Side-chain changes in a minibinder for a tetratricopeptide repeat protein

The target, a tetratricopeptide repeat protein from Streptomyces griseofuscus, has this sequence: MHQEIDNAYGVTLQRYRLGEALAHLGELERAAELLERARDEFAADGRTRLTGRAEFALGGVYARLGRGEEAGARYRAALEGTRAVRGVRDEARALDALAELAASLGEEREAEEHRTAARELWERLGLTGAGSDR

The starting design is a minibinder of 72 residues: MTIEEMKEILKEELNEENPNYNKTLIILGALLRYFIEALKEDPDSPEVREEGEEVKELAKLFIEYLEKKEKQ

The two are predicted to dock like this:
Amino acid sequence: MHQEIDNAYGVTLQRYRLGEALAHLGELERAAELLERARDEFAADGRTRLTGRAEFALGGVYARLGRGEEAGARYRAALEGTRAVRGVRDEARALDALAELAASLGEEREAEEHRTAARELWERLGLTGAGSDR
Amino acid sequence: MTIEEMKEILKEELNEENPNYNKTLIILGALLRYFIEALKEDPDSPEVREEGEEVKELAKLFIEYLEKKEKQ
């Protein structure tokens, strides 16, 4: 029983990691499938931080697939999750991604709003300026 | 432990009648994390991508194997 719970979580985590790797390899449709499964499994298990990370990865995959509305929805879900668990670095990354997406869609006011919010968080983390490790 | 040693351990566990799930999950996780970071550093390297294809196939096979065990 305890072993089964650990194994299920471990499998979901590796599915998530494989999805990320596939995205970096450019296998975007397959990445989306794995990340969607992992996202759903993390959410069902109450893993808010990992749910948010899977949503963020999905946002990037959908953006590269040209699915801007879906990308925005995923990045906003990621942003919400990062705030719930106070993951400031992940929050800043989500805001940067939303800014980039908004800019690509010609939404310059929204892009600047996200950039400003992200800049504040990066400054709090000390990760501004040349060579910052974001 | 080297990347090649990790790959060999996973191949051995896939051939076992009763694989050690925790051991293989830990090693698979380490390999995937290593590969993700390597791709971030050098995303267009033919060498990184070739190694990544092997790790991808191992991960795919092992995840499919574990999924089948979950359903049983």

The site is mostly helical. The target presents hydrophobic side chains at V11, L18, A21, L22, L25 and L34, along with G10, polar Q14 and H24, and charged R15, R17, E20 and R30. Its I5, N7 and E27 lie in loops. The binder faces this surface with its second and third helices.

Every structure and outcome here is a computational prediction, with no experimental measurement behind it. Each round alters the template, meaning the best design so far, and is judged against it.

1. What happens on changing Y to L at position 21, in the binder's second helix? Predicted affinity falls sharply. In the template, Y21 rests against the target's N7, while the variant cannot be placed on the target with any certainty. Leucine is shorter and lacks both ring and hydroxyl, so it may be a poor partner for this polar loop residue. The template stays.

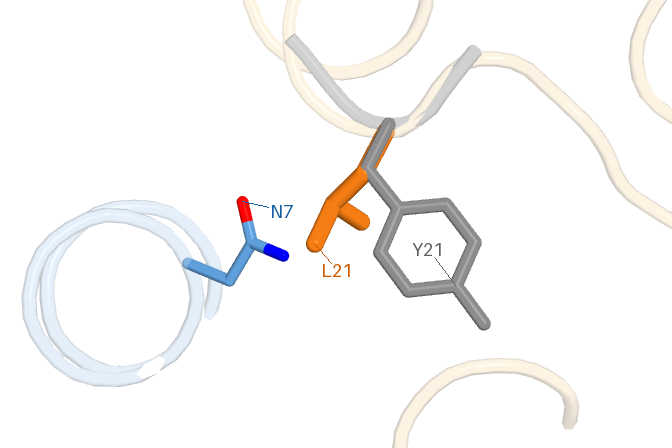
Y to L at position 21, overlaid on the template's pose near target N7, with the old side chain gray, the new one orange and target residues blue. In every panel, a dashed line is a polar contact in that particular model; the discussion ignores those that don't recur across predictions.

2. How does E to K at position 67, in the third helix, fare? It scores far below the template and is dropped. The binder's E67 forms salt bridges with the target's R15 and R37, and the variant has no reliable binding pose. A lysine would replace that attraction with repulsion, which is the likely cause.

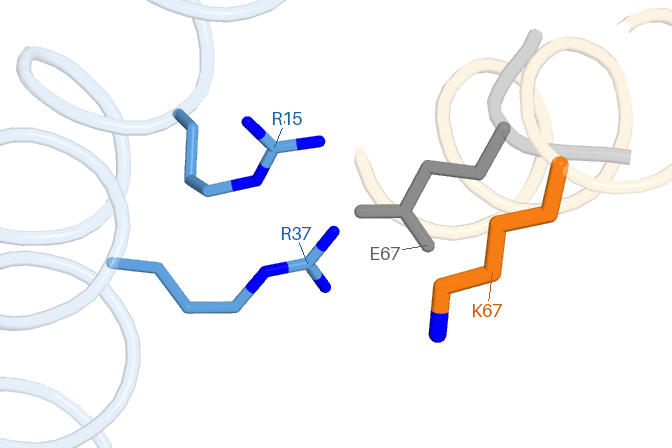
E to K at position 67, overlaid on the template's pose beside target R15 and R37.

3. What of E to V at position 53 together with E to W at position 67, both in the third helix? The pair underperforms badly in silico and is set aside. Valine removes a negative charge near the target's E27, tryptophan cannot form the salt bridges to target R15 and R37, and the model finds no dependable arrangement. Losing those bridges would fit round 2, but the effects of the two changes cannot be separated.

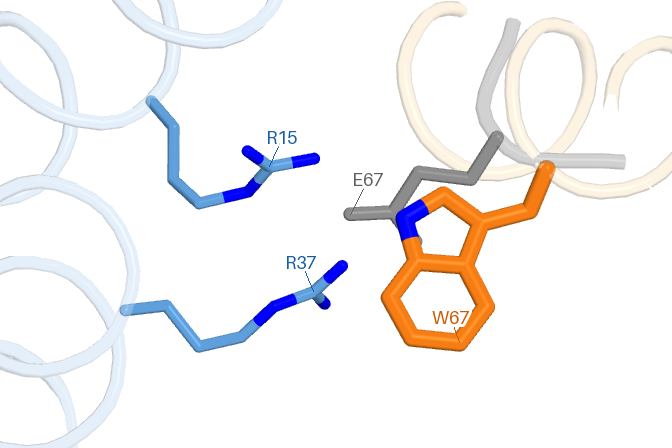
E to W at position 67, overlaid on the template's pose beside target R15 and R37.

4. What follows from L to N at position 28, in the second helix? The variant is predicted to bind more weakly, so leucine stays. L28 lies against the target's Q14, and asparagine makes a hydrogen bond to it instead. Meanwhile the binder's L25 loses contact with target V11. The new bond apparently does not repay the lost nonpolar contact.

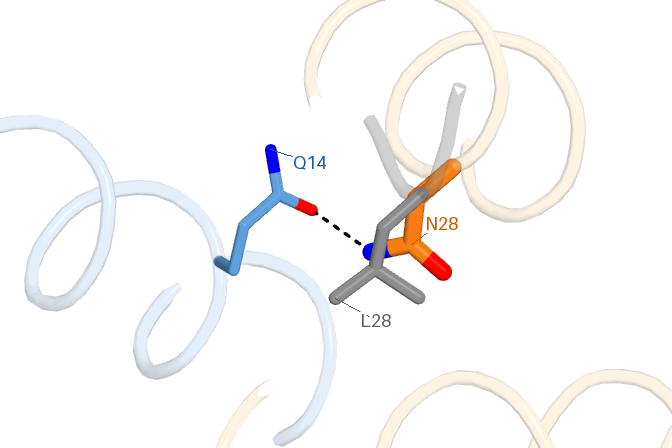
L to N at position 28, with target Q14.

5. How does the design respond to L to P at position 32, in the second helix? The result is a large predicted loss, and the change is discarded. L32 nestles among the target's Q14, R17 and L18, and proline retains only R17 and L18. The binder shifts, gaining contacts through V55, A59 and F62 while its L28, F35 and I36 lose theirs with target Q14, A21 and R17, respectively. Proline lacks the backbone NH that a helix relies on, so it may distort the helix as well as fill less space.

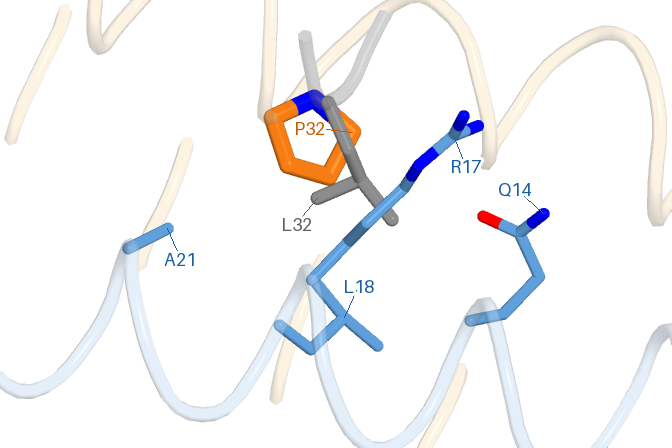
L to P at position 32, with target Q14, R17, L18 and A21.

6. What is the effect of G to W at position 29 with K to T at position 40, both in the second helix? The variant scores far below the template, which stands. Beforehand, the backbone of G29 hydrogen-bonds to the target's Q14 and K40 leans on target H24. Afterwards, the binder's placement is uncertain. Tryptophan may not fit where glycine lets the helix approach so closely, though the shorter residue at 40 could also contribute.

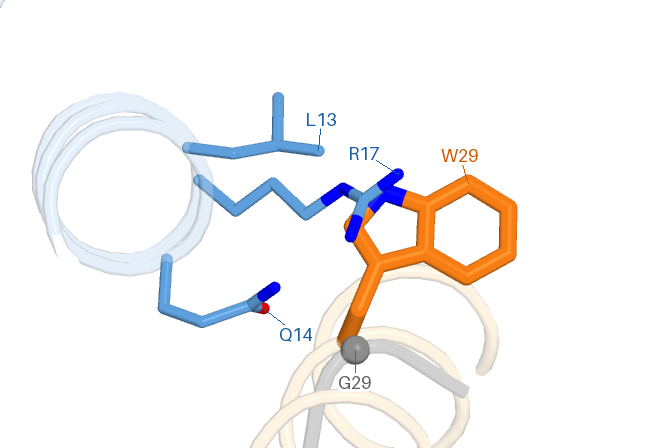
G to W at position 29, overlaid on the template's pose near target L13, Q14 and R17.

7. Where does L to N at position 25, in the second helix, lead? Predicted affinity rises, and the variant becomes the template. The leucine sat against the target's G10 and V11, whereas N25 meets target Q14 and hydrogen-bonds to it through both backbone and side chain. Elsewhere, binder I36 gains contact with target E20, and binder F35 loses target A21 and L25. An amide can both donate and accept hydrogen bonds, which plausibly suits a glutamine partner, although round 4 shows that the position matters too.

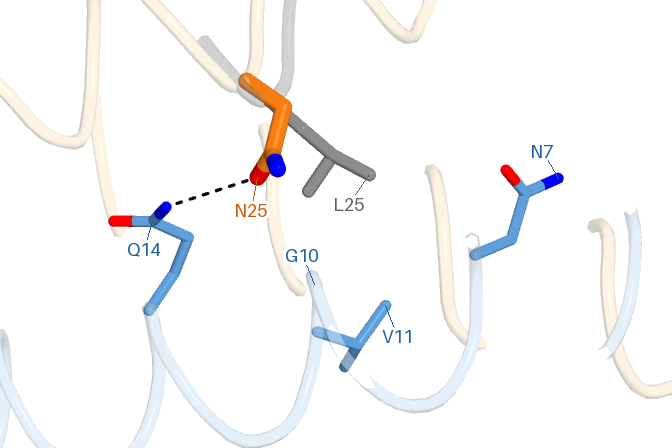
L to N at position 25, with target N7, G10, V11 and Q14.

8. What comes of I to V at position 36 plus K to A at position 40, in the second helix? The pair underperforms the template in silico and is not kept. I36 touches the target's R17, E20 and A21, but valine no longer reaches R17. Alanine only grazes target H24, where lysine made fuller contact. Binder L32 picks up target L18, yet the shorter side chains probably cover too little surface. Either change could be responsible.

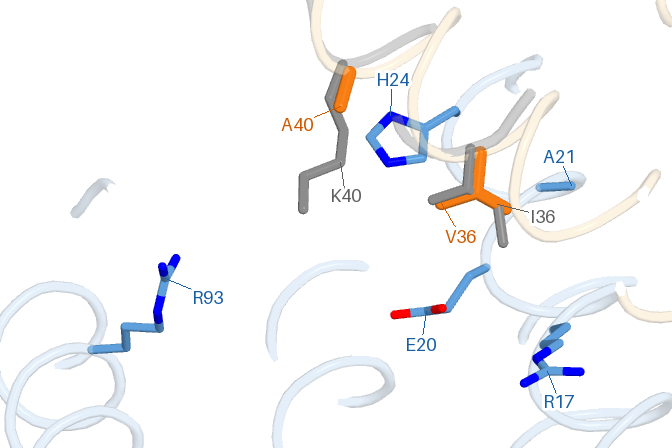
I to V at position 36 and K to A at position 40, with target R17, E20, A21 and H24.

9. How do K to F at position 60 and I to F at position 63, in the third helix, perform together? This variant is predicted to bind more tightly and takes over as the template. K60 only brushed the target's L18, while F60 settles against L18, L22, R30 and L34. F63 keeps isoleucine's contacts with target Q14 and L18 and adds V11 and R15. The rings seem to cover the leucines and the nonpolar stems of the arginines well, enough to outweigh the loss of binder N25's hydrogen bonds to Q14. Neither change is tested alone, so the credit belongs to the pair.

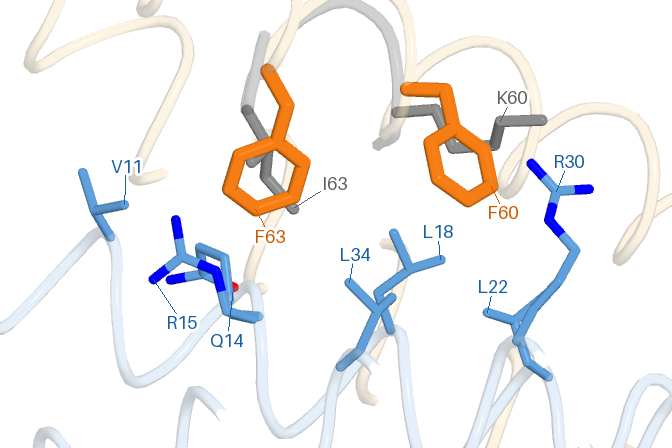
K to F at position 60 and I to F at position 63, with target V11, Q14, R15, L18, L22, R30 and L34.

10. What does E to K at position 53, in the third helix, do? Predicted affinity is essentially unchanged, and the template is retained. E53 sits near the like-charged E27 of the target. Lysine removes that pairing but forms no salt bridge, making only slight contact with target L25. The charge at this position appears to matter little.

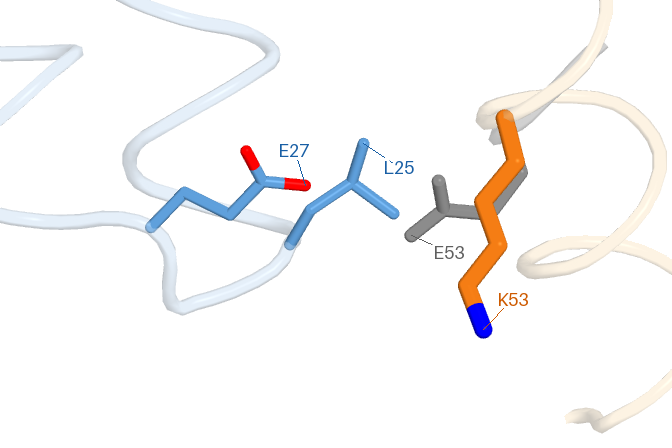
E to K at position 53, with target L25 and E27.

11. And K to R at position 56, in the same helix? It scores below the template, so lysine remains. K56 lies along the target's L18, L22 and L25 and forms a salt bridge with E27, close to the like-charged R30. Arginine preserves both charge relationships but trades contact with L25 for contact with E27, and binder F60 loses target L22. The broader tip of arginine may disturb the fit against the leucines.

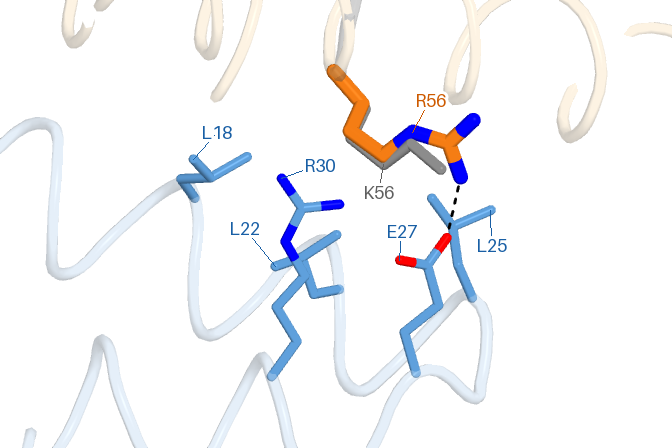
K to R at position 56, with target L18, L22, L25, E27 and R30.

12. What results from R to Q at position 33, in the second helix? The variant scores about level with the template and is not adopted. R33 rests against the target's R17 despite their shared positive charge, and glutamine hardly reaches it. Relief from repulsion and loss of contact may roughly cancel.

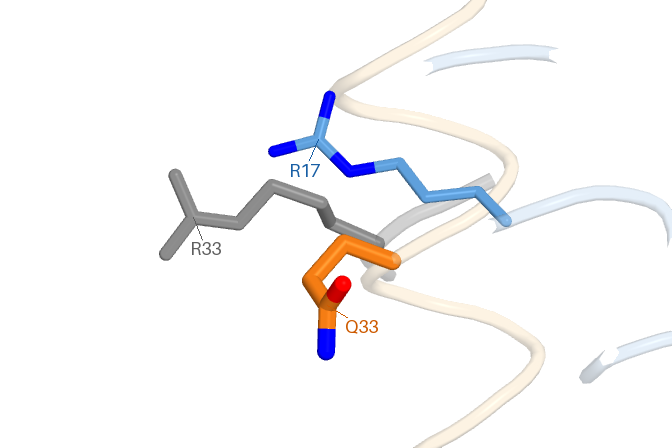
R to Q at position 33, with target R17.

13. How does L to K at position 32, in the second helix, turn out? Predicted affinity falls steeply, and leucine is kept. L32 contacts the target's Q14, R17 and L18, while lysine holds no lasting contact. The binder moves, bringing its Y21 onto target G10 and Q14 and its L28 onto R17, as its N25 leaves G10 and its R33 leaves R17. A positive charge is probably unwelcome between a leucine and an arginine.

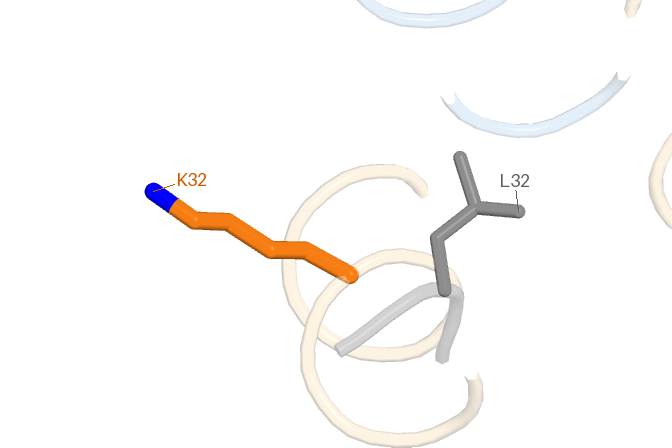
L to K at position 32, with the old binder overlaid on the new pose and no target residue near enough to draw.

14. What happens with F to Y at position 62, in the third helix? The variant outperforms the template in silico and replaces it. F62 has no persistent contact with the target, and Y62 only skims target V11. Binder N25, however, now hydrogen-bonds to target Q14 and to the backbone of G10. The benefit may be indirect, since tyrosine's own contact does little to explain it.

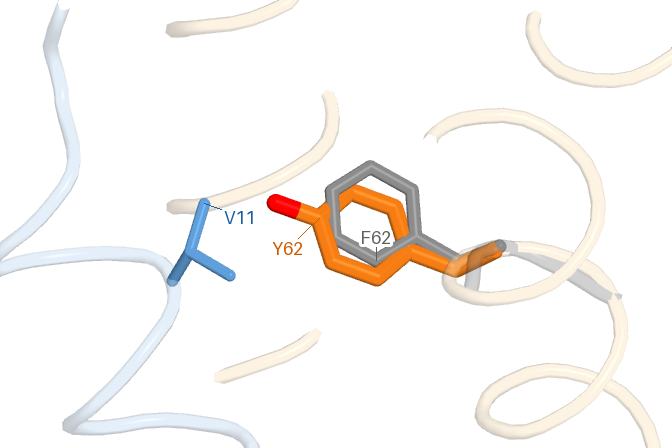
F to Y at position 62, with target V11.

15. What about I to R at position 36 combined with F to Y at position 63, one in each contacting helix? Together they give a large predicted loss and are not carried forward. In the template, I36 meets the target's R17 and A21, and F63 meets Q14, R15 and L18. The variant's binding geometry is unresolved. Arginine could be repelled by R17, and tyrosine's hydroxyl could be buried without a partner, but neither explanation is tested separately.

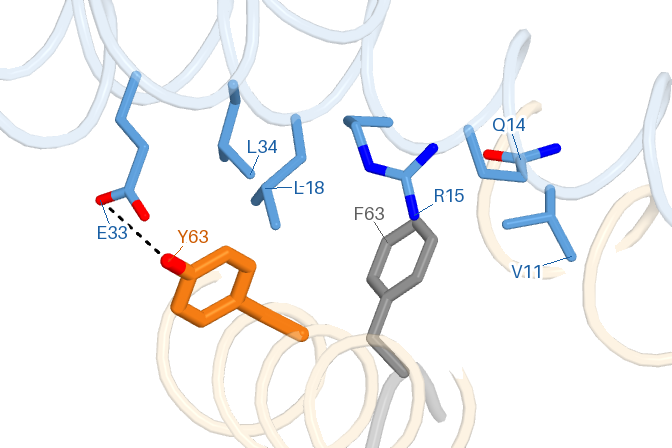
F to Y at position 63, with target V11, Q14, R15, L18, E33 and L34.

16. How does L to I at position 32, in the second helix, compare? It is predicted to bind more weakly, leaving the template in place. Isoleucine keeps leucine's contacts with the target's R17 and L18 but misses Q14, and binder I36 loses R17. Isoleucine branches closer to the backbone, so with rounds 5 and 13 this suggests that shape matters here as well as hydrophobicity.

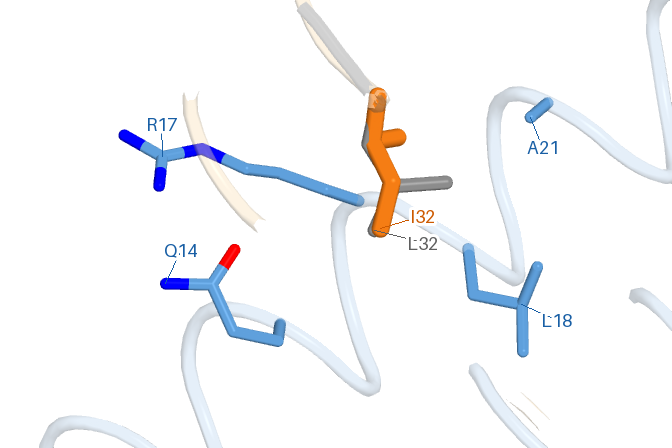
L to I at position 32, with target Q14, R17, L18 and A21.

The best design is the template from round 14, which scores far above the start and has a confidently predicted interface. It carries L to N at position 25, K to F at position 60, F to Y at position 62 and I to F at position 63: MTIEEMKEILKEELNEENPNYNKTNIILGALLRYFIEALKEDPDSPEVREEGEEVKELAFLYFEYLEKKEKQ

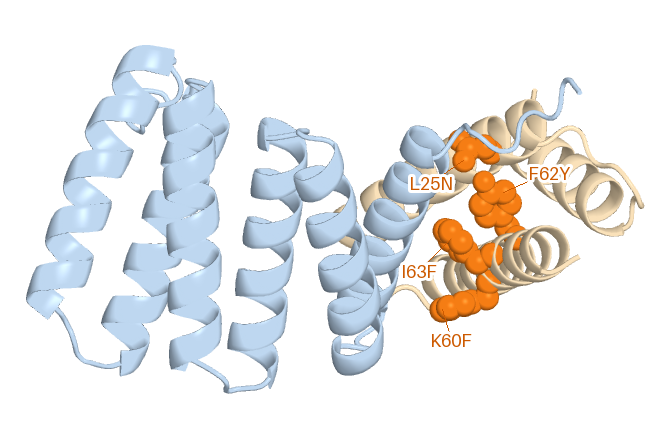
The final complex, with the target pale blue, the binder pale orange and the side chains that differ from the start as orange spheres.

The predictions favor a binder that covers the target's hydrophobic patch with well-fitting nonpolar side chains. On the binder's second helix, that means leucine at 28 against target Q14, leucine at 32 against Q14, R17 and L18, and isoleucine at 36 against R17 and A21. Binder F35 and L39 extend the cover to target L25. On the third helix, the phenylalanine pair at 60 and 63 spans target Q14, R15, L18, L22, R30 and L34.

Polar groups are favored at particular binder positions: asparagine at 25 for hydrogen bonds to target G10 and Q14, lysine at 56 for the salt bridge to target E27, and tyrosine at 62 for reasons that remain unclear. Positions 33 and 53 tolerate the single changes tried.

The predictions argue against proline, lysine or isoleucine at binder position 32, asparagine at 28 and arginine at 56. They also disfavor leucine at 21 and lysine at 67, although the early contacts of Y21 and E67 do not appear in the final interface. Bulk at 29, shorter side chains at 36 and 40, arginine at 36, tyrosine at 63 and tryptophan at 67 all warrant caution, but each is seen only alongside another change.